# Designing a minibinder against a Claviceps DUF985 protein

The target is a DUF985 domain-containing protein from Claviceps.

Target sequence: MATTSTAKDVIAALNLKPHPEKGFFAETFRDPEPSSEGRAPSTYIYYLLEGEAGLSHWHRVLDAVEVWHYYAGAPLRLSLSWNDGKPVRDVLLGPDVCNGQRPQVIVERGEWQHAQSLGDWTLVGCSVAPGFDFKNFEMAKPGWEPNGAGDRK

Starting binder: SREEEFERKIRKLREEKEGVMEYIRDALERAIRAGDYELARKTHKFMKLMDEVFDMEEEELYRNQ

The two are predicted to dock like this:
Amino acid sequence: MATTSTAKDVIAALNLKPHPEKGFFAETFRDPEPSSEGRAPSTYIYYLLEGEAGLSHWHRVLDAVEVWHYYAGAPLRLSLSWNDGKPVRDVLLGPDVCNGQRPQVIVERGEWQHAQSLGDWTLVGCSVAPGFDFKNFEMAKPGWEPNGAGDRK
Amino acid sequence: SREEEFERKIRKLREEKEGVMEYIRDALERAIRAGDYELARKTHKFMKLMDEVFDMEEEELYRNQ
Repeated sequence: MATTSTAKDVIAALNLKPHPEKGFFAETFRDPEPSSEGRAPSTYIYYLLEGEAGLSHWHRVLDAVEVWHYYAGAPLRLSLSWNDGKPVRDVLLGPDVCNGQRPQVIVERGEWQHAQSLGDWTLVGCSVAPGFDFKNFEMAKPGWEPNGAGDRK
Repeated sequence: SREEEFERKIRKLREEKEGVMEYIRDALERAIRAGDYELARKTHKFMKLMDEVFDMEEEELYRNQ
């Protein structure tokens, strides 16, 4: 199936709103059956990142696993780091599994991440379990890099 | 033109800021109404961070004009 949709077309069709990390998103699912702490067991968003936006901000989810799911558009480079001096690990999120891309990438609890679309736009799903809230979210200021990022040059 | 491209970028940034800040304010209000004061504190801290981030991004656009 071929598509000629623009980022604006996708944003309008899915009613996406600006995301703090850059790009656009909408929460599509929040499991209503709370844990003993009142927290949703899982949450899911659509997330769209345009290539012209550049790198999303470095961020992490402290106490939940996040899974990125490729849906459409260009491949996306997802960069991961433990801020521990080891080199940043890059993974290509995309559909071409026979040529080094993965349509699903797991980000571990407390692992730092940021992303770059490699074309006009990329649409993904992001799941977080236990569900997302601001108590377990941390975003770095622009210009910050994890320890070890320079070794990937 | 450079003037038109700058105006497009600044308008886009300000629209993005408006949307992001509204989202965070709504989350803060919900946390306060729920009595979840640790969530409210964290959400307010994030709101201040995002205000700084948008200020930095706007300054960069003016610097590169």

All structures and binding changes here are computed predictions, not laboratory measurements.

## Around the target's F134 and K135

Trial 1 makes T43I+F46V+E57S in the binder's second helix. T43 touches target F134, F46 lies against target P20, F134, F137 and M139, and E57 hydrogen-bonds to target H57. Relative to the starting design, the predicted interaction is far weaker. No reliable pose emerges, though valine probably cannot fill the ring's space.

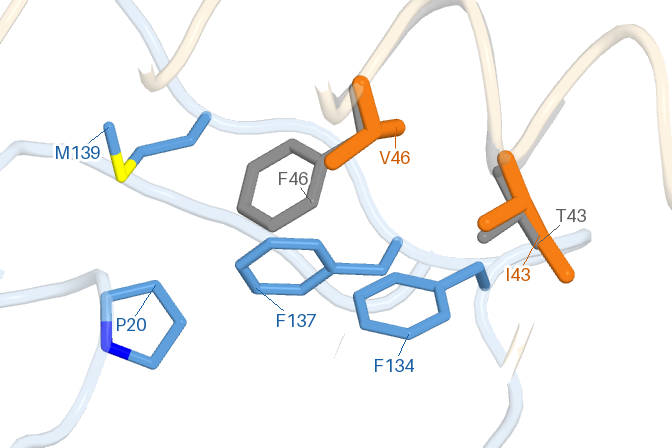
F46V and T43I overlaid on the earlier pose, with old side chains gray, new ones orange, and target P20, F134, F137 and M139 blue. Each close-up shows one of several predicted models, with close polar atoms joined by dashes; a bond that most other predictions lack is treated as absent in the text.

Trial 2 makes V20I+Y23W+E38Q. In the first helix, V20 touches target P18, H19 and P20, and Y23 touches target P20, F25 and F134; in the second, E38 meets target K135. Predicted binding deteriorates sharply from the start. The binder's placement becomes uncertain, so crowding by larger side chains is only a guess.

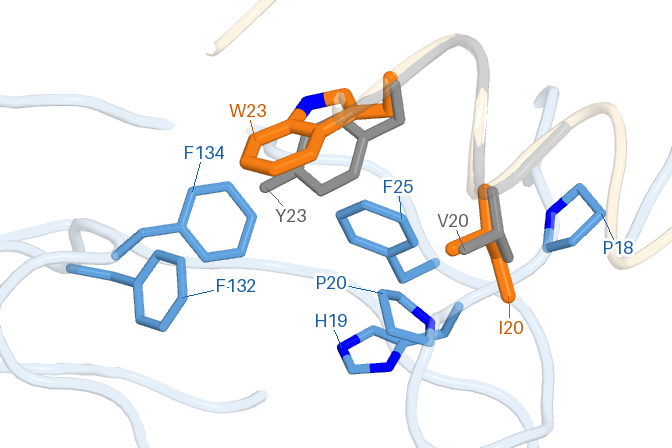
Y23W and V20I overlaid on the earlier pose, beside target P18, H19, P20, F25 and F134.

Trial 3 makes L39N+D51E+Y62R in the second helix. L39 rests on target D133, F134 and K135, while the other two lack steady contacts. The change boosts predicted binding, and this design becomes the running best. N39 hydrogen-bonds to the backbone of target F134 and K135, and E51 and R62 remain unengaged. An amide may suit that loop, but its contribution is not isolated.

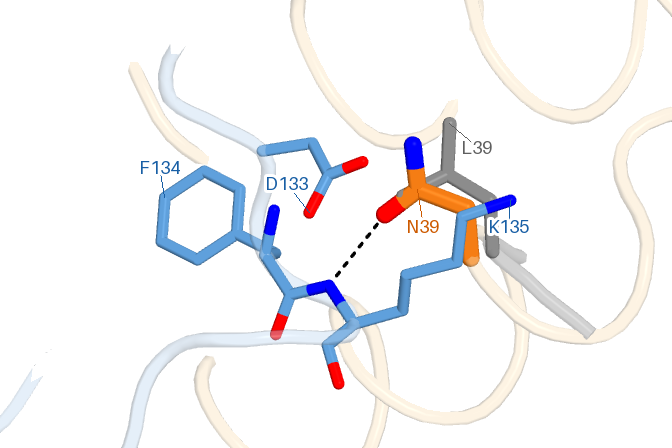
L39N beside target D133, F134 and K135.

## The second helix and its flanking contacts

Trial 4 makes E52N+E57D. Binder E52 forms a salt bridge with target K141, while E57 pairs with target K22 and hydrogen-bonds to target H57. The prediction places this variant far below the running best. Neither new residue holds a contact, and binder R8 loses its bridge to target E52. Both charge and reach probably matter, since aspartate is a carbon shorter than glutamate.

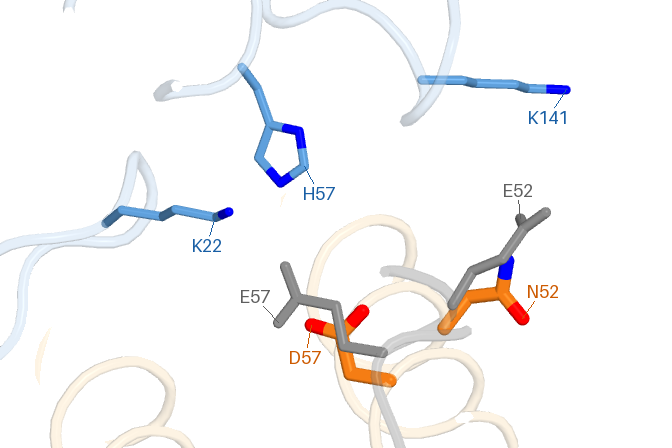
E57D and E52N beside target K22, H57 and K141.

Trial 5 makes Y23F+N39H+M56W. Y23 touches target P20, F25 and F134, N39 bonds to the target's loop backbone, and M56 touches target P142. The modelled interaction is about as strong as before, so the running best stays. F23 disengages, H39 only grazes target F134, and W56 keeps target P142. New contacts, including binder V53 with target H57, may offset the losses.

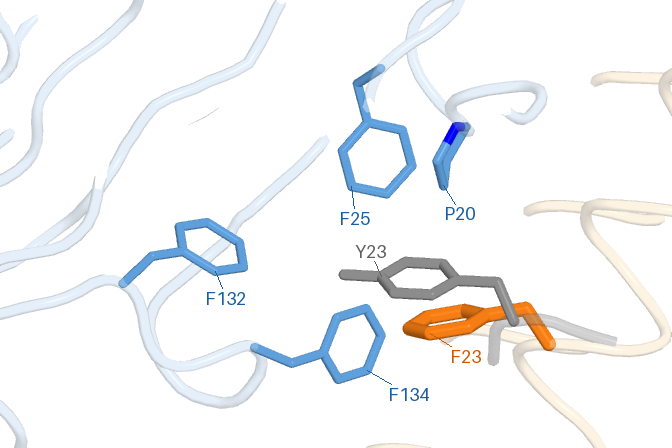
Y23F beside target P20, F25, F132 and F134.

Trial 6 makes N39P+V53M, replacing the loop-binding asparagine and a valine that touches target P142. Relative to the running best, predicted binding deteriorates. M53 adds target H57 and M139, but the binder's salt bridges to target K135 and K141 disappear. Proline cannot donate hydrogen bonds and may also distort the helix.

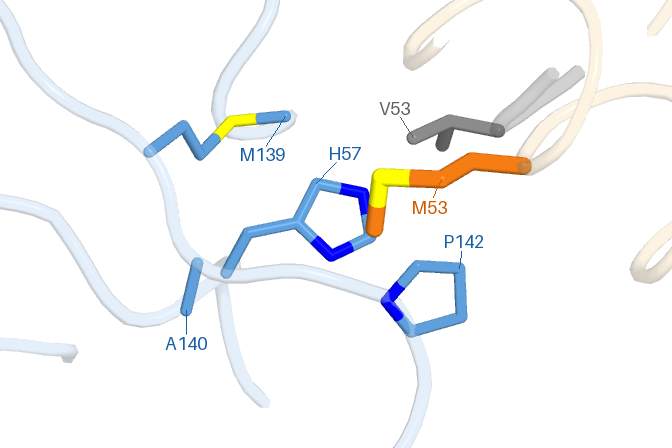
V53M beside target H57, M139, A140 and P142.

## The target's acidic edge and M139 strand

Trial 7 makes K12G+E16L in the first helix. K12 pairs with target E50, and E16 touches target P18. Swapped into the running best, the change impairs predicted binding. L16 adds target F24, but G12 touches nothing and binder R8 loses target E52. Lost charge pairing and glycine's flexibility plausibly outweigh the extra packing.

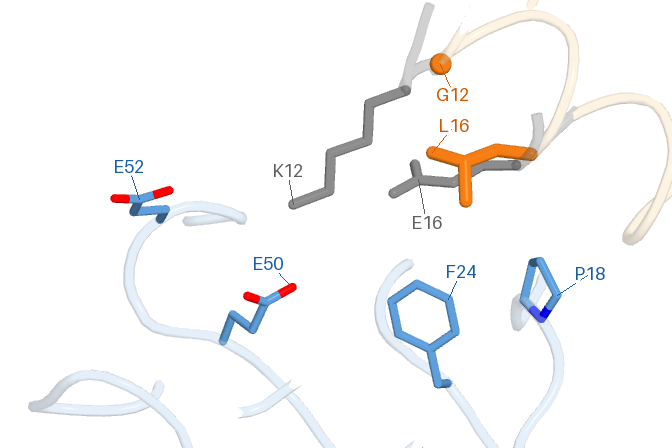
E16L and K12G beside target P18, F24, E50 and E52.

Trial 8 makes T43Y+L49F in the second helix. T43 touches target F134, and L49 lies along target M139 and K141. The prediction places the pair above the running best, and both mutations are carried forward. Y43 keeps target F134 as binder Y23 and A27 leave it, while F49 adds target A140. The broader ring at 49 may cover that strand better.

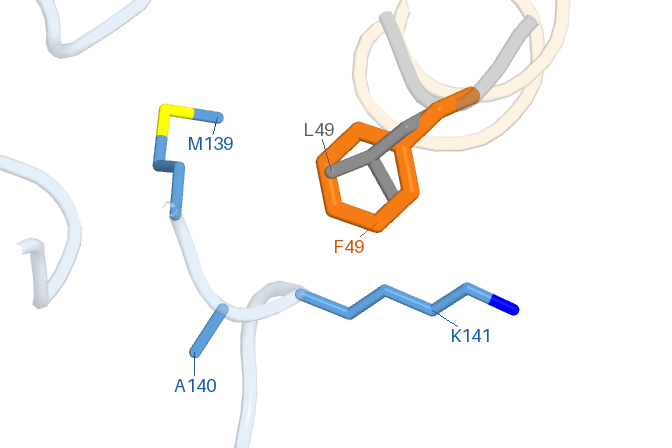
L49F beside target M139, A140 and K141.

## The face of the first helix

Trial 9 makes E16F+V53E. E16 now touches target F24 near the like-charged target E50, and V53 touches target H57 and P142. Relative to the new running best, the predicted interaction is much weaker. F16 contacts target P18, K22 and F24, and E53 keeps valine's partners, but binder R8 and K12 each lose a salt bridge. Those losses, or partly burying a charge at 53, could be responsible.

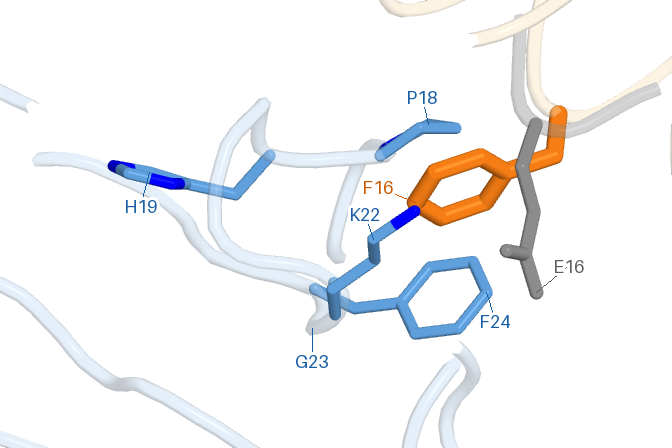
E16F beside target P18, K22 and F24.

Trial 10 makes E5Q+Y23E+Y43W. Binder E5 sits near the like-charged target E52, Y23 touches target F25, and Y43 touches target F134. Predicted binding deteriorates against the running best. Q5 has no lasting contact, E23 shifts to target K17, and W43 stays on target F134. Like-charge pairings actually diminish, so the contacts offer no clear explanation.

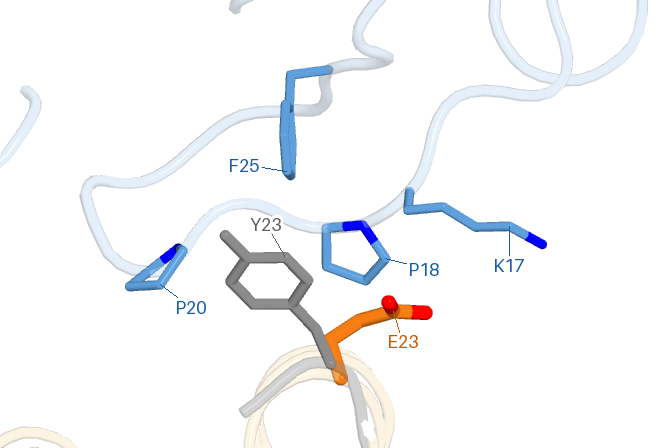
Y23E beside target K17, P18, P20 and F25.

Trial 11 makes E16W+V20R+Y23L. E16 touches target F24, V20 sits against target P18, H19 and P20, and Y23 meets target F25. Swapped into the running best, the change severely impairs predicted binding. There is no dependable pose to inspect, but a long, charged arginine may fit poorly in valine's place.

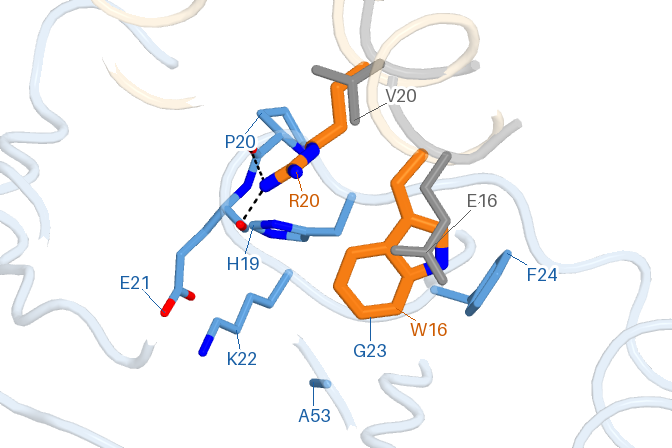
V20R and E16W overlaid on the earlier pose, beside target H19, P20, K22 and F24.

## Along the target's D133 to N136 loop

Trial 12 makes E7R+N39L+Y43T, restoring two starting residues. E7 has no steady partner, N39 hydrogen-bonds to target D133 and the K135 backbone, and Y43 touches target F134. The prediction is roughly level with the running best, which is retained. R7 stays unengaged, L39 and T43 rest against the loop, and binder Y23 and A27 regain target F134. Nonpolar packing apparently can replace the hydrogen bonds.

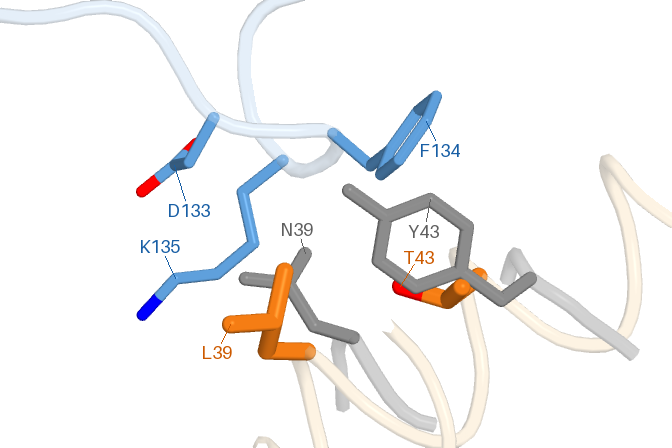
N39L and Y43T beside target D133, F134 and K135.

Trial 13 makes K42Y+F46W. K42 hydrogen-bonds to the backbone of target F134, K135 and F137, and F46 touches target P20, F134 and F137. The modelled interaction is weaker than the running best's. Y42 touches the loop without those bonds, and W46 trades target P20 for M139. Lysine's flexible, charged tip probably suits backbone carbonyls better, though either mutation could be responsible.

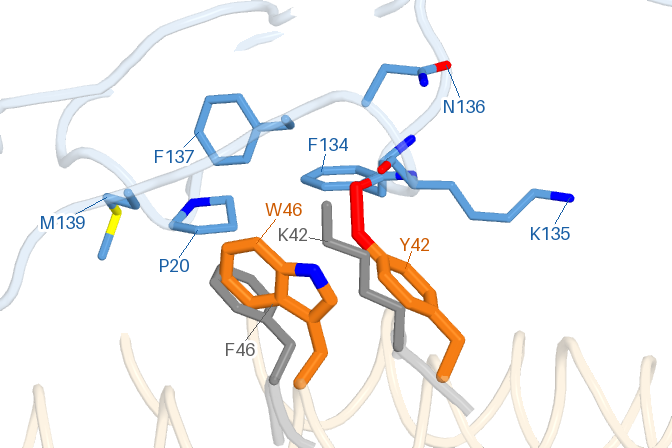
F46W and K42Y beside target P20, F134, K135, F137 and M139.

Trial 14 makes Y37T+N39L+Y43T. Y37 has no steady partner, while N39 and Y43 hold the target's loop. Predicted binding is essentially unchanged, and the running best stays. T37 remains unengaged, and L39, T43, Y23 and A27 all touch target F134. That packing may compensate as binder K42 loses some backbone bonds.

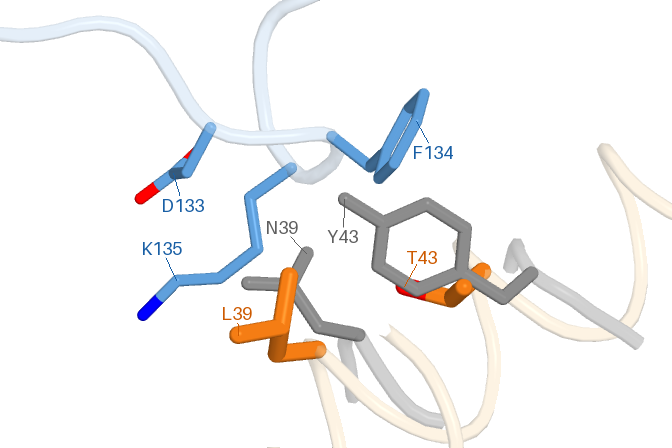
N39L and Y43T with target D133, F134 and K135.

## Beside the target's prolines

Trial 15 makes V20I+E38Y. V20 touches target P18, H19 and P20, and E38 touches target K135. Swapped into the running best, the pair impairs predicted binding. Both positions keep their partners, but binder Y23 loses target F25. Isoleucine's extra carbon may nudge the first helix, although E38Y could also contribute.

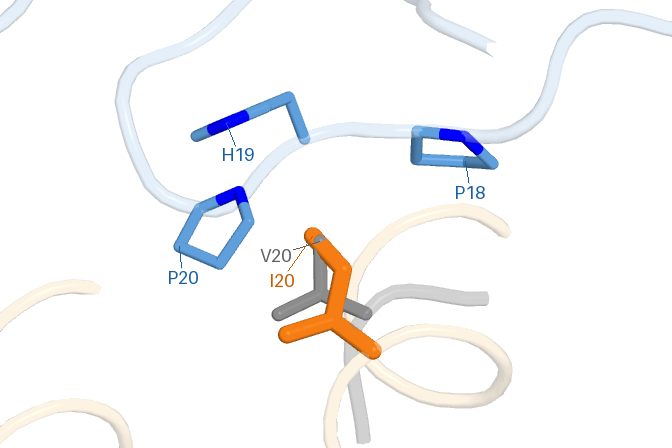
V20I beside target P18, H19 and P20.

Trial 16 makes Y43F+F49M+E52Y. Y43 touches target F134, F49 covers target M139, A140 and K141, and binder E52 pairs with that lysine. The prediction places the variant below the running best. F43 and M49 keep the same partners, while Y52 moves to target P142. The missing salt bridge is a likely cause.

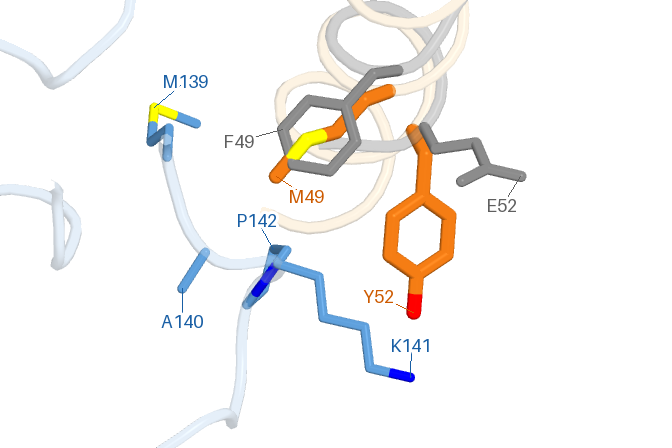
F49M and E52Y beside target M139, A140, K141 and P142.

## The whole interface

The overall best comes from trial 8. It carries L39N+T43Y+L49F+D51E+Y62R and is predicted to bind far better than the start.

Final binder: SREEEFERKIRKLREEKEGVMEYIRDALERAIRAGDYENARKYHKFMKFMEEVFDMEEEELRRNQ

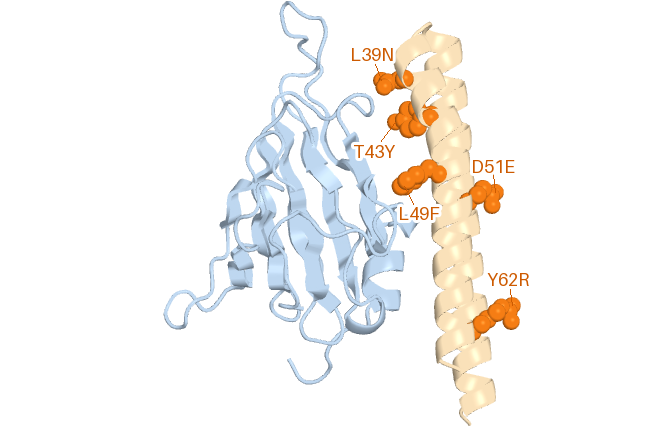
The final complex, with the target pale blue, the binder pale orange and side chains that differ from the start as orange spheres.

Because mutations always come in groups, preferences at single positions are inferences. The predictions favor a nonpolar center on the binder: compact V20 against target P18 to P20, aromatic F46 against target F134 and F137, and F49, M50 and V53 along target M139 to P142. F49 is the likelier contributor in trial 8, since designs that keep it while restoring L39 and T43 stay level. Binder positions 39 and 43 thus accept more than one chemistry.

Around that center, the predictions favor positive R8 and K12 facing target E50 and E52, K42 reaching the target's loop backbone, and glutamates at binder 52 and 57 pairing with target K141 and K22. They disfavor designs that enlarge V20, resize F46, put glycine or proline into these helices, or gain packing at the expense of those salt bridges.